# Nanobody design against the FliG C-terminal domain-containing protein

The target is a flagellar motor switch protein FliG C-terminal domain-containing protein from Rhodospirillales, possibly a single domain of it: MKISVKKAAPDVFSLSFDDTEIAVDKKEIKSLLLKIIRVLHPGSDAAQSAEERASEFMRHIKNANDLGVQRLLRVAKHDDILVLLKTAENDEITLNKFYGNMTETSKKIIAEDLEFQFGDDIPGAMIKEAIERLAKIAKDLEDEGTLFYENVITRHVTHGAKED

The starting binder is a 120-residue nanobody (VHH): QVQLVESGGGLVQPGGSLRLSCAASGFLSNYFLMSWVRQAPGEGFEWVSSISRRGSTYDGDSAKGRFTTSRDDAKNTLYLQMSNLQPEDTGVYYCATSDTVLGPGDFDSWGQGTQVTVSS

Folding the sequences together gives this model.
């Protein structure tokens, strides 16, 4: 089967399979590429999109080890941390994980900035970009072994099963 | 890369006053935190005070009641007004900044320091 891929216009890509041609946009062709990578190399980090990494990060960061969170706070831009904390304002566990790993002075400054800097809404694109940047840093820290997540299901089983 | 230049140090008698300045190469509002840190001869670094980009000040034990930190955003300059200076205040005073969430003593950029000497 003859397969070809070409950029037909700034946001139009042509996929051809013999006499069959399909037009897709940049988002669709990136999604196809990542799906192919997942089939060929299951468990590859290259298969995970920035959007999927950001979603996973927000779901699991409350379960991160304290040293990992401290290293994240040291590397991340403070404005991105502000966006995360504002986004998580109704998630006390996530808030406590971050505040518990800050100095008293940093907590006071962060609280001041949250109150002053943000109104009712943050643009969705700004939130997405901030969380994607944080998730990338967290992934890099995870890859070097500094940051890791506790498995909630594993924690439950381990806690209930041990009698020494 | 931010550049920080301290000035205003010198020799002063006990009970005297000095005003230190820190000129920054960028806008002060870009930094999460700006701080004064000092080092006495043969000692480690001691956090003196910090100021937020909103102007709130946070003082270490050595600064309370005697030192006032302020900022002038129009001049991109951080100030430390020191009063009732004592020999124990002798040391090199550094301006330091961070654009990340840090604890005291963990700063991204440091100036070269200005010497303060308190002796009779």
């Amino acid at each position: 089967m003859k397969i070809s891929v070409k950029k037909a216009a700034p946001d139009v890509f042509s996929l051809s399979f013999d006499d069959t041609e399909i037009a897709v946009d940049k988002k669709e062709i990136k999604s196809l590429l990542l799906k192919i990578i997942r089939v060929l190399h299951p468990g590859s980090d290259a298969a995970q999109s920035a959007e999927e990494r950001a979603s996973e990060f927000m779901r699991h960061i409350k379960n991160a080890n304290d040293l990992g969170v401290q290293r994240l706070l040291r590397v991340a831009k403070h404005d991105d941390i502000l966006v995360l904390l504002k986004t998580a304002e109704n998630d006390e566990i996530t808030l406590n994980k971050f505040y518990g790993n800050m100095t008293e002075t940093s907590k006071k400054i962060i609280a001041e900035d949250l109150e002053f800097q943000f109104g009712d809404d943050i643009p969705g694109a700004m939130i997405k970009e901030a969380i994607e940047r944080l998730a990338k840093i967290a992934k890099d820290l995870e890859d070097e072994g500094t940051l890791f997540y506790e498995n909630v299901i594993t924690r439950h089983v381990t806690h209930g099963a041990k009698e020494d | 890369q931010v550049q920080l230049v301290e000035s205003g140090g010198g020799l002063v008698q006990p009970g005297g006053s000095l005003r230190l300045s820190c000129a920054a190469s960028g806008f002060l509002s870009n930094y999460f935190l700006m701080s004064w840190v000092r080092q006495a001869p043969g000692e480690g670094f001691e956090w003196v005070s910090s100021i937020s980009r909103r102007g709130s000040t946070y003082d270490g034990d050595s600064a309370k009641g005697r030192f006032t930190t302020s900022r002038d955003d129009a001049k991109n300059t951080l100030y430390l007004q020191m009063s009732n200076l004592q020999p124990e205040d002798t040391g090199v005073y550094y301006c330091a900044t961070s654009d990340t969430v840090l604890g005291p003593g963990d700063f991204d950029s440091w100036g070269q320091g200005t010497q303060v000497t308190v002796s009779s």

Residues are numbered sequentially along each chain, not by an antibody scheme. All structures here are predicted, and every effect on binding is judged from a model's assessment of the interface, not measured.

The site is mostly helical. In the starting model, the binder's CDR1 lies against target His78, Ser106, Ile109 and Ile110. CDR2 meets the target's acidic Asp79, Glu112 and Asp113, while CDR3 reaches toward target Arg74 and the loop carrying Met102 and Thr103. Each step mutates the best design so far, called the parent.

## 1. Asp106 to Ser

Binder Asp106, in CDR3, rests against target Arg74 and forms a salt bridge with it. With serine in its place, the modelled interface deteriorates, and the binder cannot be placed reliably. Serine is shorter and uncharged, so losing the charge pair is a likely cause.

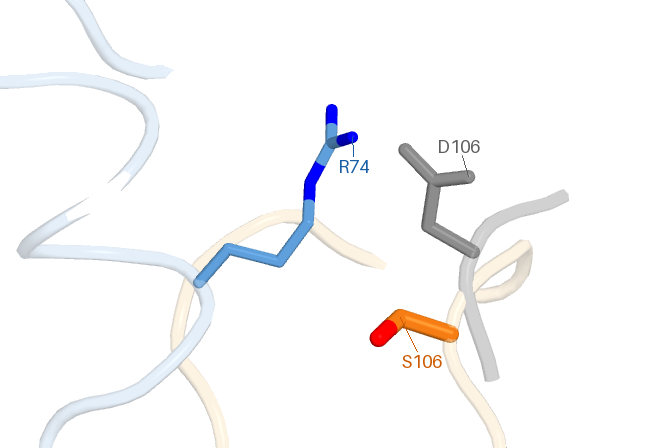
Binder Asp106 to Ser beside target Arg74, with the old side chain gray, the new one orange and the target's residues blue. The close-ups each come from a single predicted structure, whose polar contacts are dashed; the discussion ignores those that don't recur across predictions.

## 2. Leu33 to Glu

In CDR1, binder Leu33 makes a hydrophobic contact with target Ile109. The modelled interface deteriorates when it becomes glutamate. No dependable pose emerges, but a carboxylate beside isoleucine would probably give up water without gaining a polar partner.

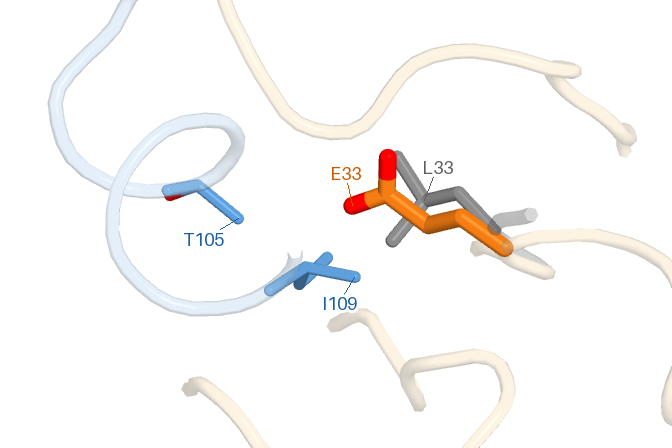
Binder Leu33 to Glu, overlaid on the parent's pose, with target Thr105 and Ile109.

## 3. Phe32 to Leu

The ring of binder Phe32, in CDR1, sits among target His78, Ser106, Ile109 and Ile110. Leucine causes the modelled interface to deteriorate and leaves the docking uncertain. It is still hydrophobic, which suggests that this patch needs the size or flat shape of the ring.

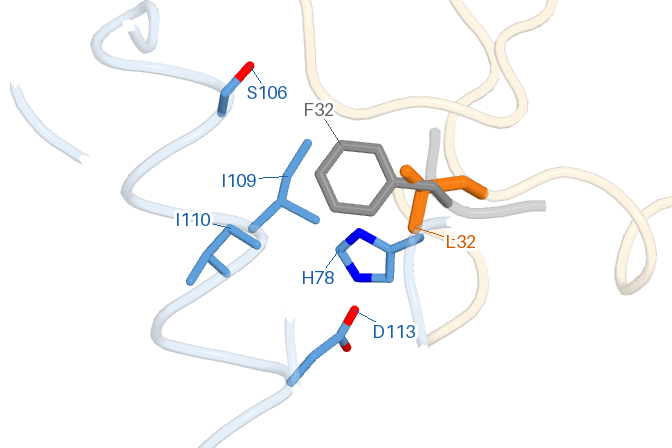
Binder Phe32 to Leu among target His78, Ser106, Ile109, Ile110 and Asp113.

## 4. Arg54 to Phe

Binder Arg54, in CDR2, lies along target Glu112 and Phe116, forms a salt bridge with Asp113 and hydrogen-bonds to Gln117. On mutation to phenylalanine, the modelled interface deteriorates, with no trustworthy pose to inspect. A ring could in principle stack on target Phe116, but it cannot supply arginine's charge or hydrogen bonds, which probably matter more.

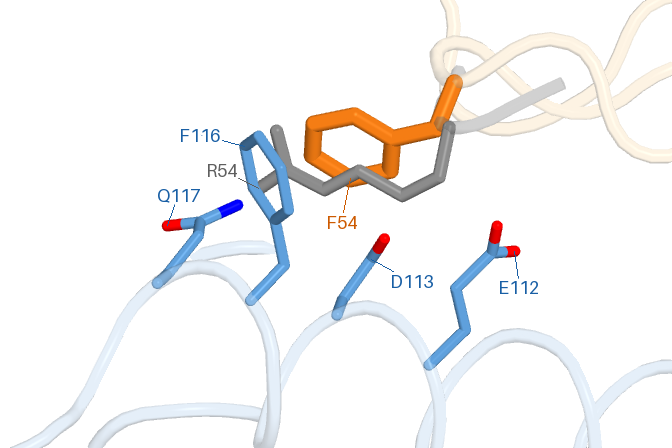
Binder Arg54 to Phe with target Glu112, Asp113, Phe116 and Gln117.

## 5. Arg54 to Tyr

The same binder arginine, partner to target Asp113 and Gln117, now becomes tyrosine, a ring with a hydroxyl. The modelled interface deteriorates here too, and the binder's position is unresolved. Together, the two aromatic variants point to a need for positive charge or flexible reach beside this acidic stretch.

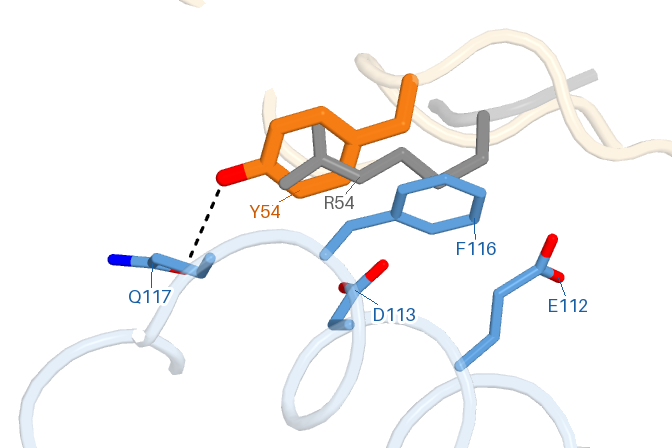
Binder Arg54 to Tyr with target Glu112, Asp113, Phe116 and Gln117.

## 6. Ser52 to Pro and Asp106 to Glu

Binder Ser52, in CDR2, touches target Ile109 and hydrogen-bonds to Glu112, while binder Asp106 pairs with target Arg74. With both mutated, the modelled interface deteriorates and no clear pose remains. Proline removes a hydroxyl and constrains the backbone, and glutamate holds the same charge farther out. Either could be responsible.

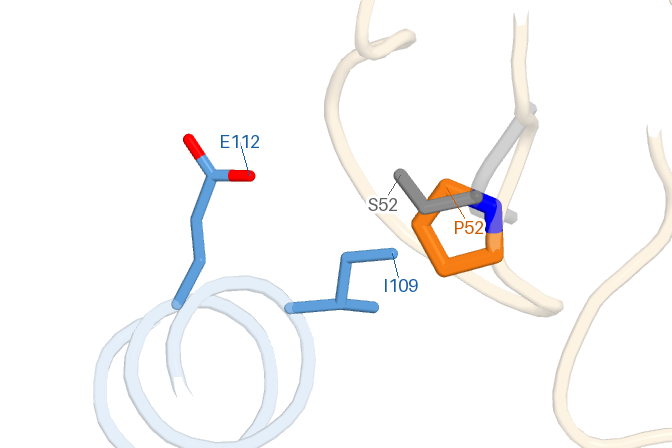
Binder Ser52 to Pro near target Ile109 and Glu112.

## 7. Thr100 to Gly and Pro104 to Thr

Both mutations fall in CDR3. Binder Thr100 contacts target Arg74 and Ala76 and hydrogen-bonds to the Arg74 backbone, while binder Pro104 rests on target Thr103. The modelled interface improves greatly, and this double mutant becomes the parent.

The new residues make little contact themselves: Gly100 grazes target Leu73 and Arg74, and Thr104 grazes target Gln70, Arg74 and Thr103. The gains appear in their neighbours. Backbone-to-backbone hydrogen bonds now join binder Val101 to target Leu73 and binder Leu102 to target Thr103, and the backbone of binder Asp106 bonds to target Arg74. Adding glycine and removing proline plausibly frees the loop to settle against the target, though neither mutation can be credited alone.

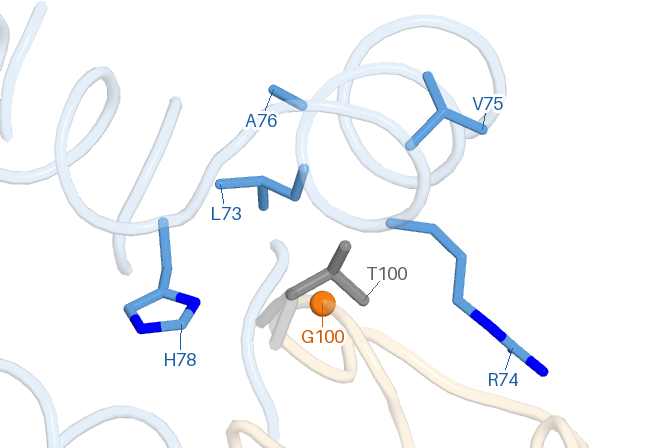
Binder Thr100 to Gly with target Leu73, Arg74, Val75, Ala76 and His78.

## 8. Ser52 to His and Ser56 to His

In the new parent's CDR2, Ser52 touches target Ile109 and Ser56 hydrogen-bonds to target Glu112. When both become histidine, the modelled interface deteriorates sharply, and the model finds no convincing placement. The larger rings may crowd the target helix or disrupt the bond to Glu112, but their separate effects are unknown.

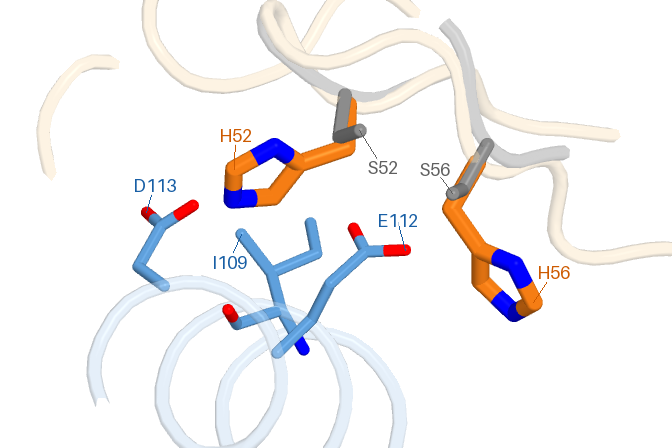
Binder Ser52 to His and Ser56 to His, overlaid on the parent's pose, with target Ile109, Glu112 and Asp113.

## 9. Leu102 to Phe

Binder Leu102, in CDR3, leans on target Arg74 while its backbone hydrogen-bonds to target Thr103 and Ser106. Phenylalanine brings a large deterioration in the modelled interface. The pose is too uncertain to read contacts from, but a rigid ring may fit beside Arg74 less well than leucine does.

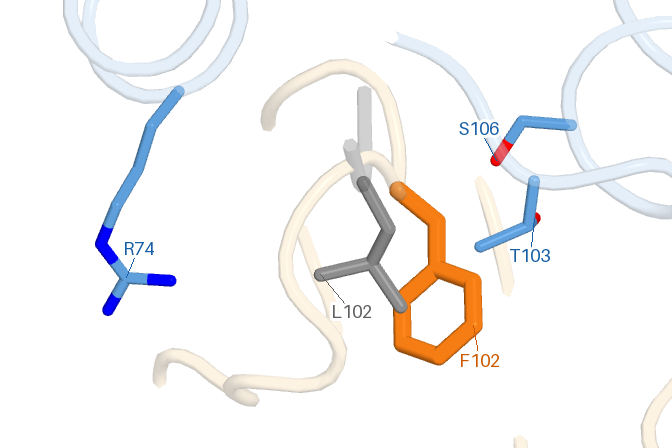
Binder Leu102 to Phe with target Arg74, Thr103 and Ser106.

## 10. Ser56 to Ala

This mutation removes just the hydroxyl of binder Ser56, which hydrogen-bonds to target Glu112. The modelled interface deteriorates severely, leaving no reliable pose. Alanine adds no bulk, so the lost hydrogen bond is a likelier explanation than crowding.

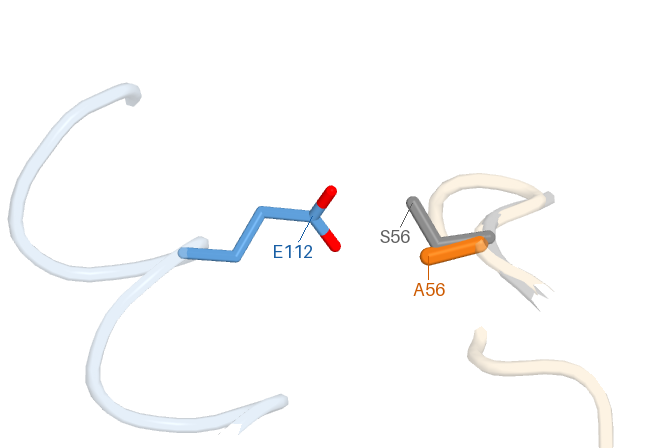
Binder Ser56 to Ala, overlaid on the parent's pose, with target Glu112.

## 11. Gly103 to Tyr

Binder Gly103, in CDR3, only brushes target Gln70, Asn101, Met102 and Thr103. With tyrosine here, the modelled interface deteriorates. The ring does lie against target Gln70, Asn101 and Met102, so the contacts alone do not explain the result. The loop may depend on a backbone shape that glycine adopts most easily.

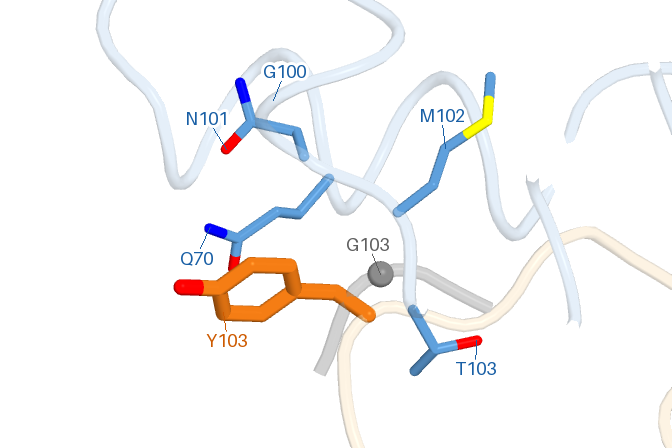
Binder Gly103 to Tyr with target Gln70, Gly100, Asn101, Met102 and Thr103.

## 12. Phe32 to Ile

Binder Phe32 still sits among target His78, Ser106, Ile109 and Ile110 in this parent. Substituting isoleucine makes the modelled interface deteriorate steeply, and the docking becomes uncertain. As with leucine in step 3, a smaller aliphatic side chain seems unable to cover the patch as the ring does.

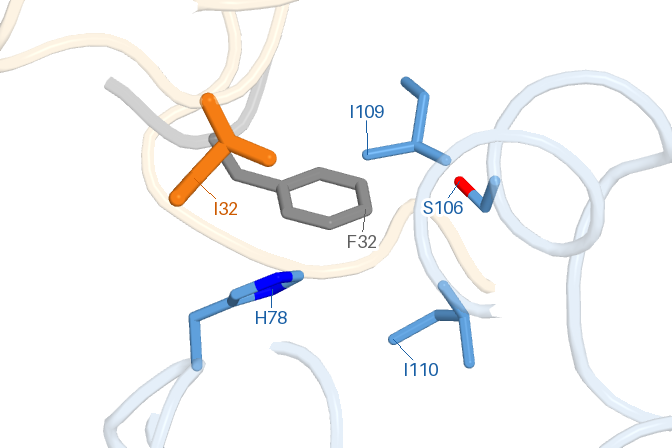
Binder Phe32 to Ile among target His78, Ser106, Ile109 and Ile110.

## 13. Ser50 to Pro

Binder Ser50, at the start of CDR2, makes only glancing contact with target Thr105. The modelled interface improves with proline, and the mutation is carried forward alongside Gly100 and Thr104.

Pro50 sits against target Thr105, and binder Leu33 and the framework's Trp47 now contact that threonine too. The nonpolar proline ring probably helps complete a small hydrophobic cradle, which would suit threonine's methyl group.

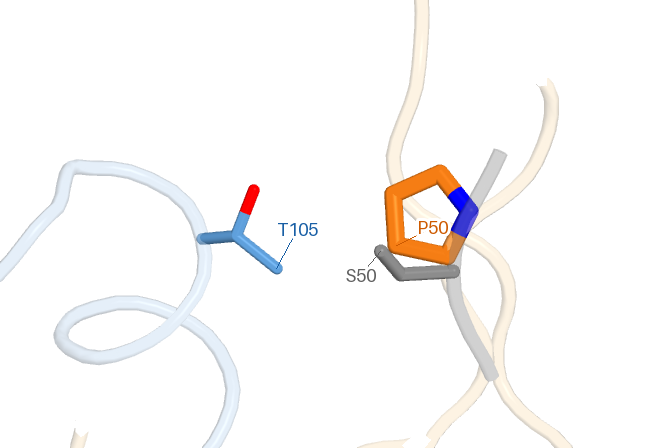
Binder Ser50 to Pro beside target Thr105.

## 14. Gly103 to Arg

Binder Gly103, which skims target Gln70 and the Asn101 to Thr103 loop, now takes a long, positive side chain. The modelled interface deteriorates greatly. Arg103 contacts target Gln70 and binder Val101 gains contact with target Ile110, neither of which accounts for the decline. Since tyrosine also fares worse here, losing glycine's backbone freedom is a plausible shared cause.

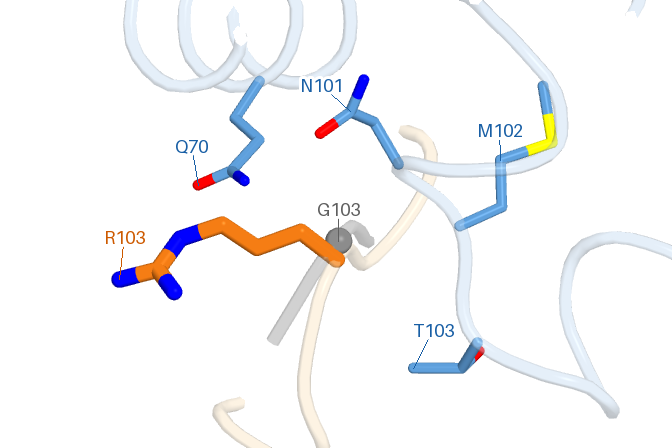
Binder Gly103 to Arg with target Gln70, Asn101, Met102 and Thr103.

## 15. Leu102 to Phe

The mutation from step 9 is now made in the parent carrying Pro50, where binder Leu102 still touches target Arg74 and bonds through its backbone to Thr103 and Ser106. Once more the modelled interface deteriorates sharply.

This time the contacts can be read. Phe102 keeps backbone hydrogen bonds to target Thr103 and Ser106, but lies against Thr103 instead of Arg74. Binder Val101 gains contact with target His78 and Ile81, binder Ser52 bonds to target Glu112, and binder Leu33 loses target Thr105. The ring appears to shift the fit across the interface, with the new contacts failing to make up for those lost.

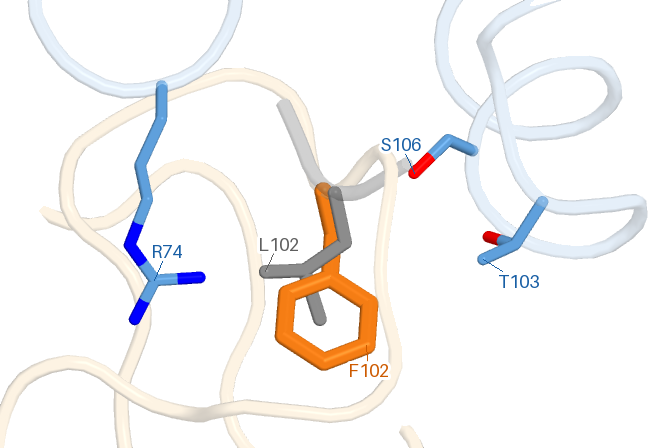
Binder Leu102 to Phe beside target Arg74, Thr103 and Ser106.

## 16. Ser56 to Tyr and Gly100 to Asp

Binder Ser56 hydrogen-bonds to target Glu112, and binder Gly100 lightly touches target Leu73 and Arg74. After both mutations, the modelled interface deteriorates heavily and the binder has no well-defined placement. Tyrosine is probably too long to reproduce serine's bond, and aspartate may restrict CDR3 despite a possible attraction to Arg74. This step cannot separate the two effects.

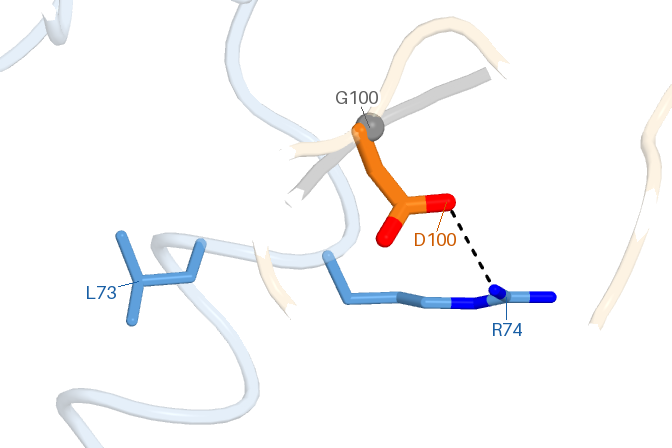
Binder Gly100 to Asp near target Leu73 and Arg74.

## The final design

The best design is the one from step 13, combining Ser50 to Pro, Thr100 to Gly and Pro104 to Thr. Its modelled interface is greatly improved over the start and is predicted with confidence.

Final sequence: QVQLVESGGGLVQPGGSLRLSCAASGFLSNYFLMSWVRQAPGEGFEWVSPISRRGSTYDGDSAKGRFTTSRDDAKNTLYLQMSNLQPEDTGVYYCATSDGVLGTGDFDSWGQGTQVTVSS

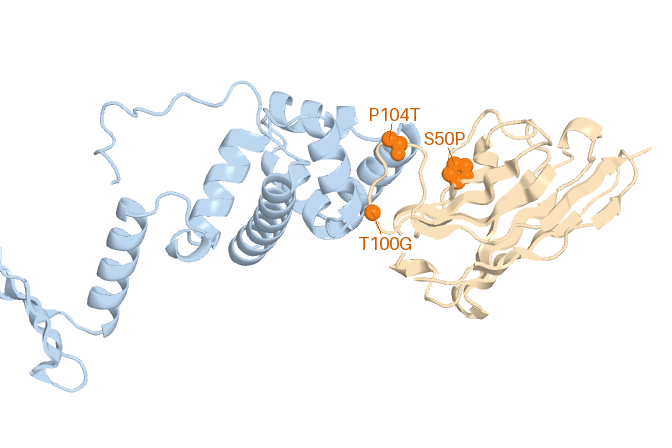
The whole final complex, with the target pale blue, the binder pale orange and the side chains that differ from the start as orange spheres.

## What this target wants from a binder

Around target Ile109 and Thr105, the predictions favor a fitted nonpolar surface. That means an aromatic ring at binder position 32, where leucine and isoleucine both fall short, and leucine rather than glutamate at 33. Binder Pro50, Trp47 and Tyr58 join Leu33 around target Thr105.

At the acidic patch, they favor positive charges and hydrogen-bond donors. Binder Arg53 pairs with target Asp79 and Asp113, binder Arg54 pairs with Asp113, and binder Ser56 and Tyr58 bond to target Glu112. The roles of Trp47, Arg53 and Tyr58 rest on modelled contacts alone, since no step mutates them.

In CDR3, the predictions favor a loop that can hydrogen-bond through its backbone at binder Val101, Leu102 and Asp106. This goes with Gly100 and Thr104 as a pair, leucine at 102 and glycine at 103. In the final model, binder Asp108 supplies the salt bridge to target Arg74.

The predictions argue against aromatic replacements for binder Arg54 or Leu102, giving up the small hydroxyl side chain at 56, and adding bulk at 103, even where a larger residue touches more of the target.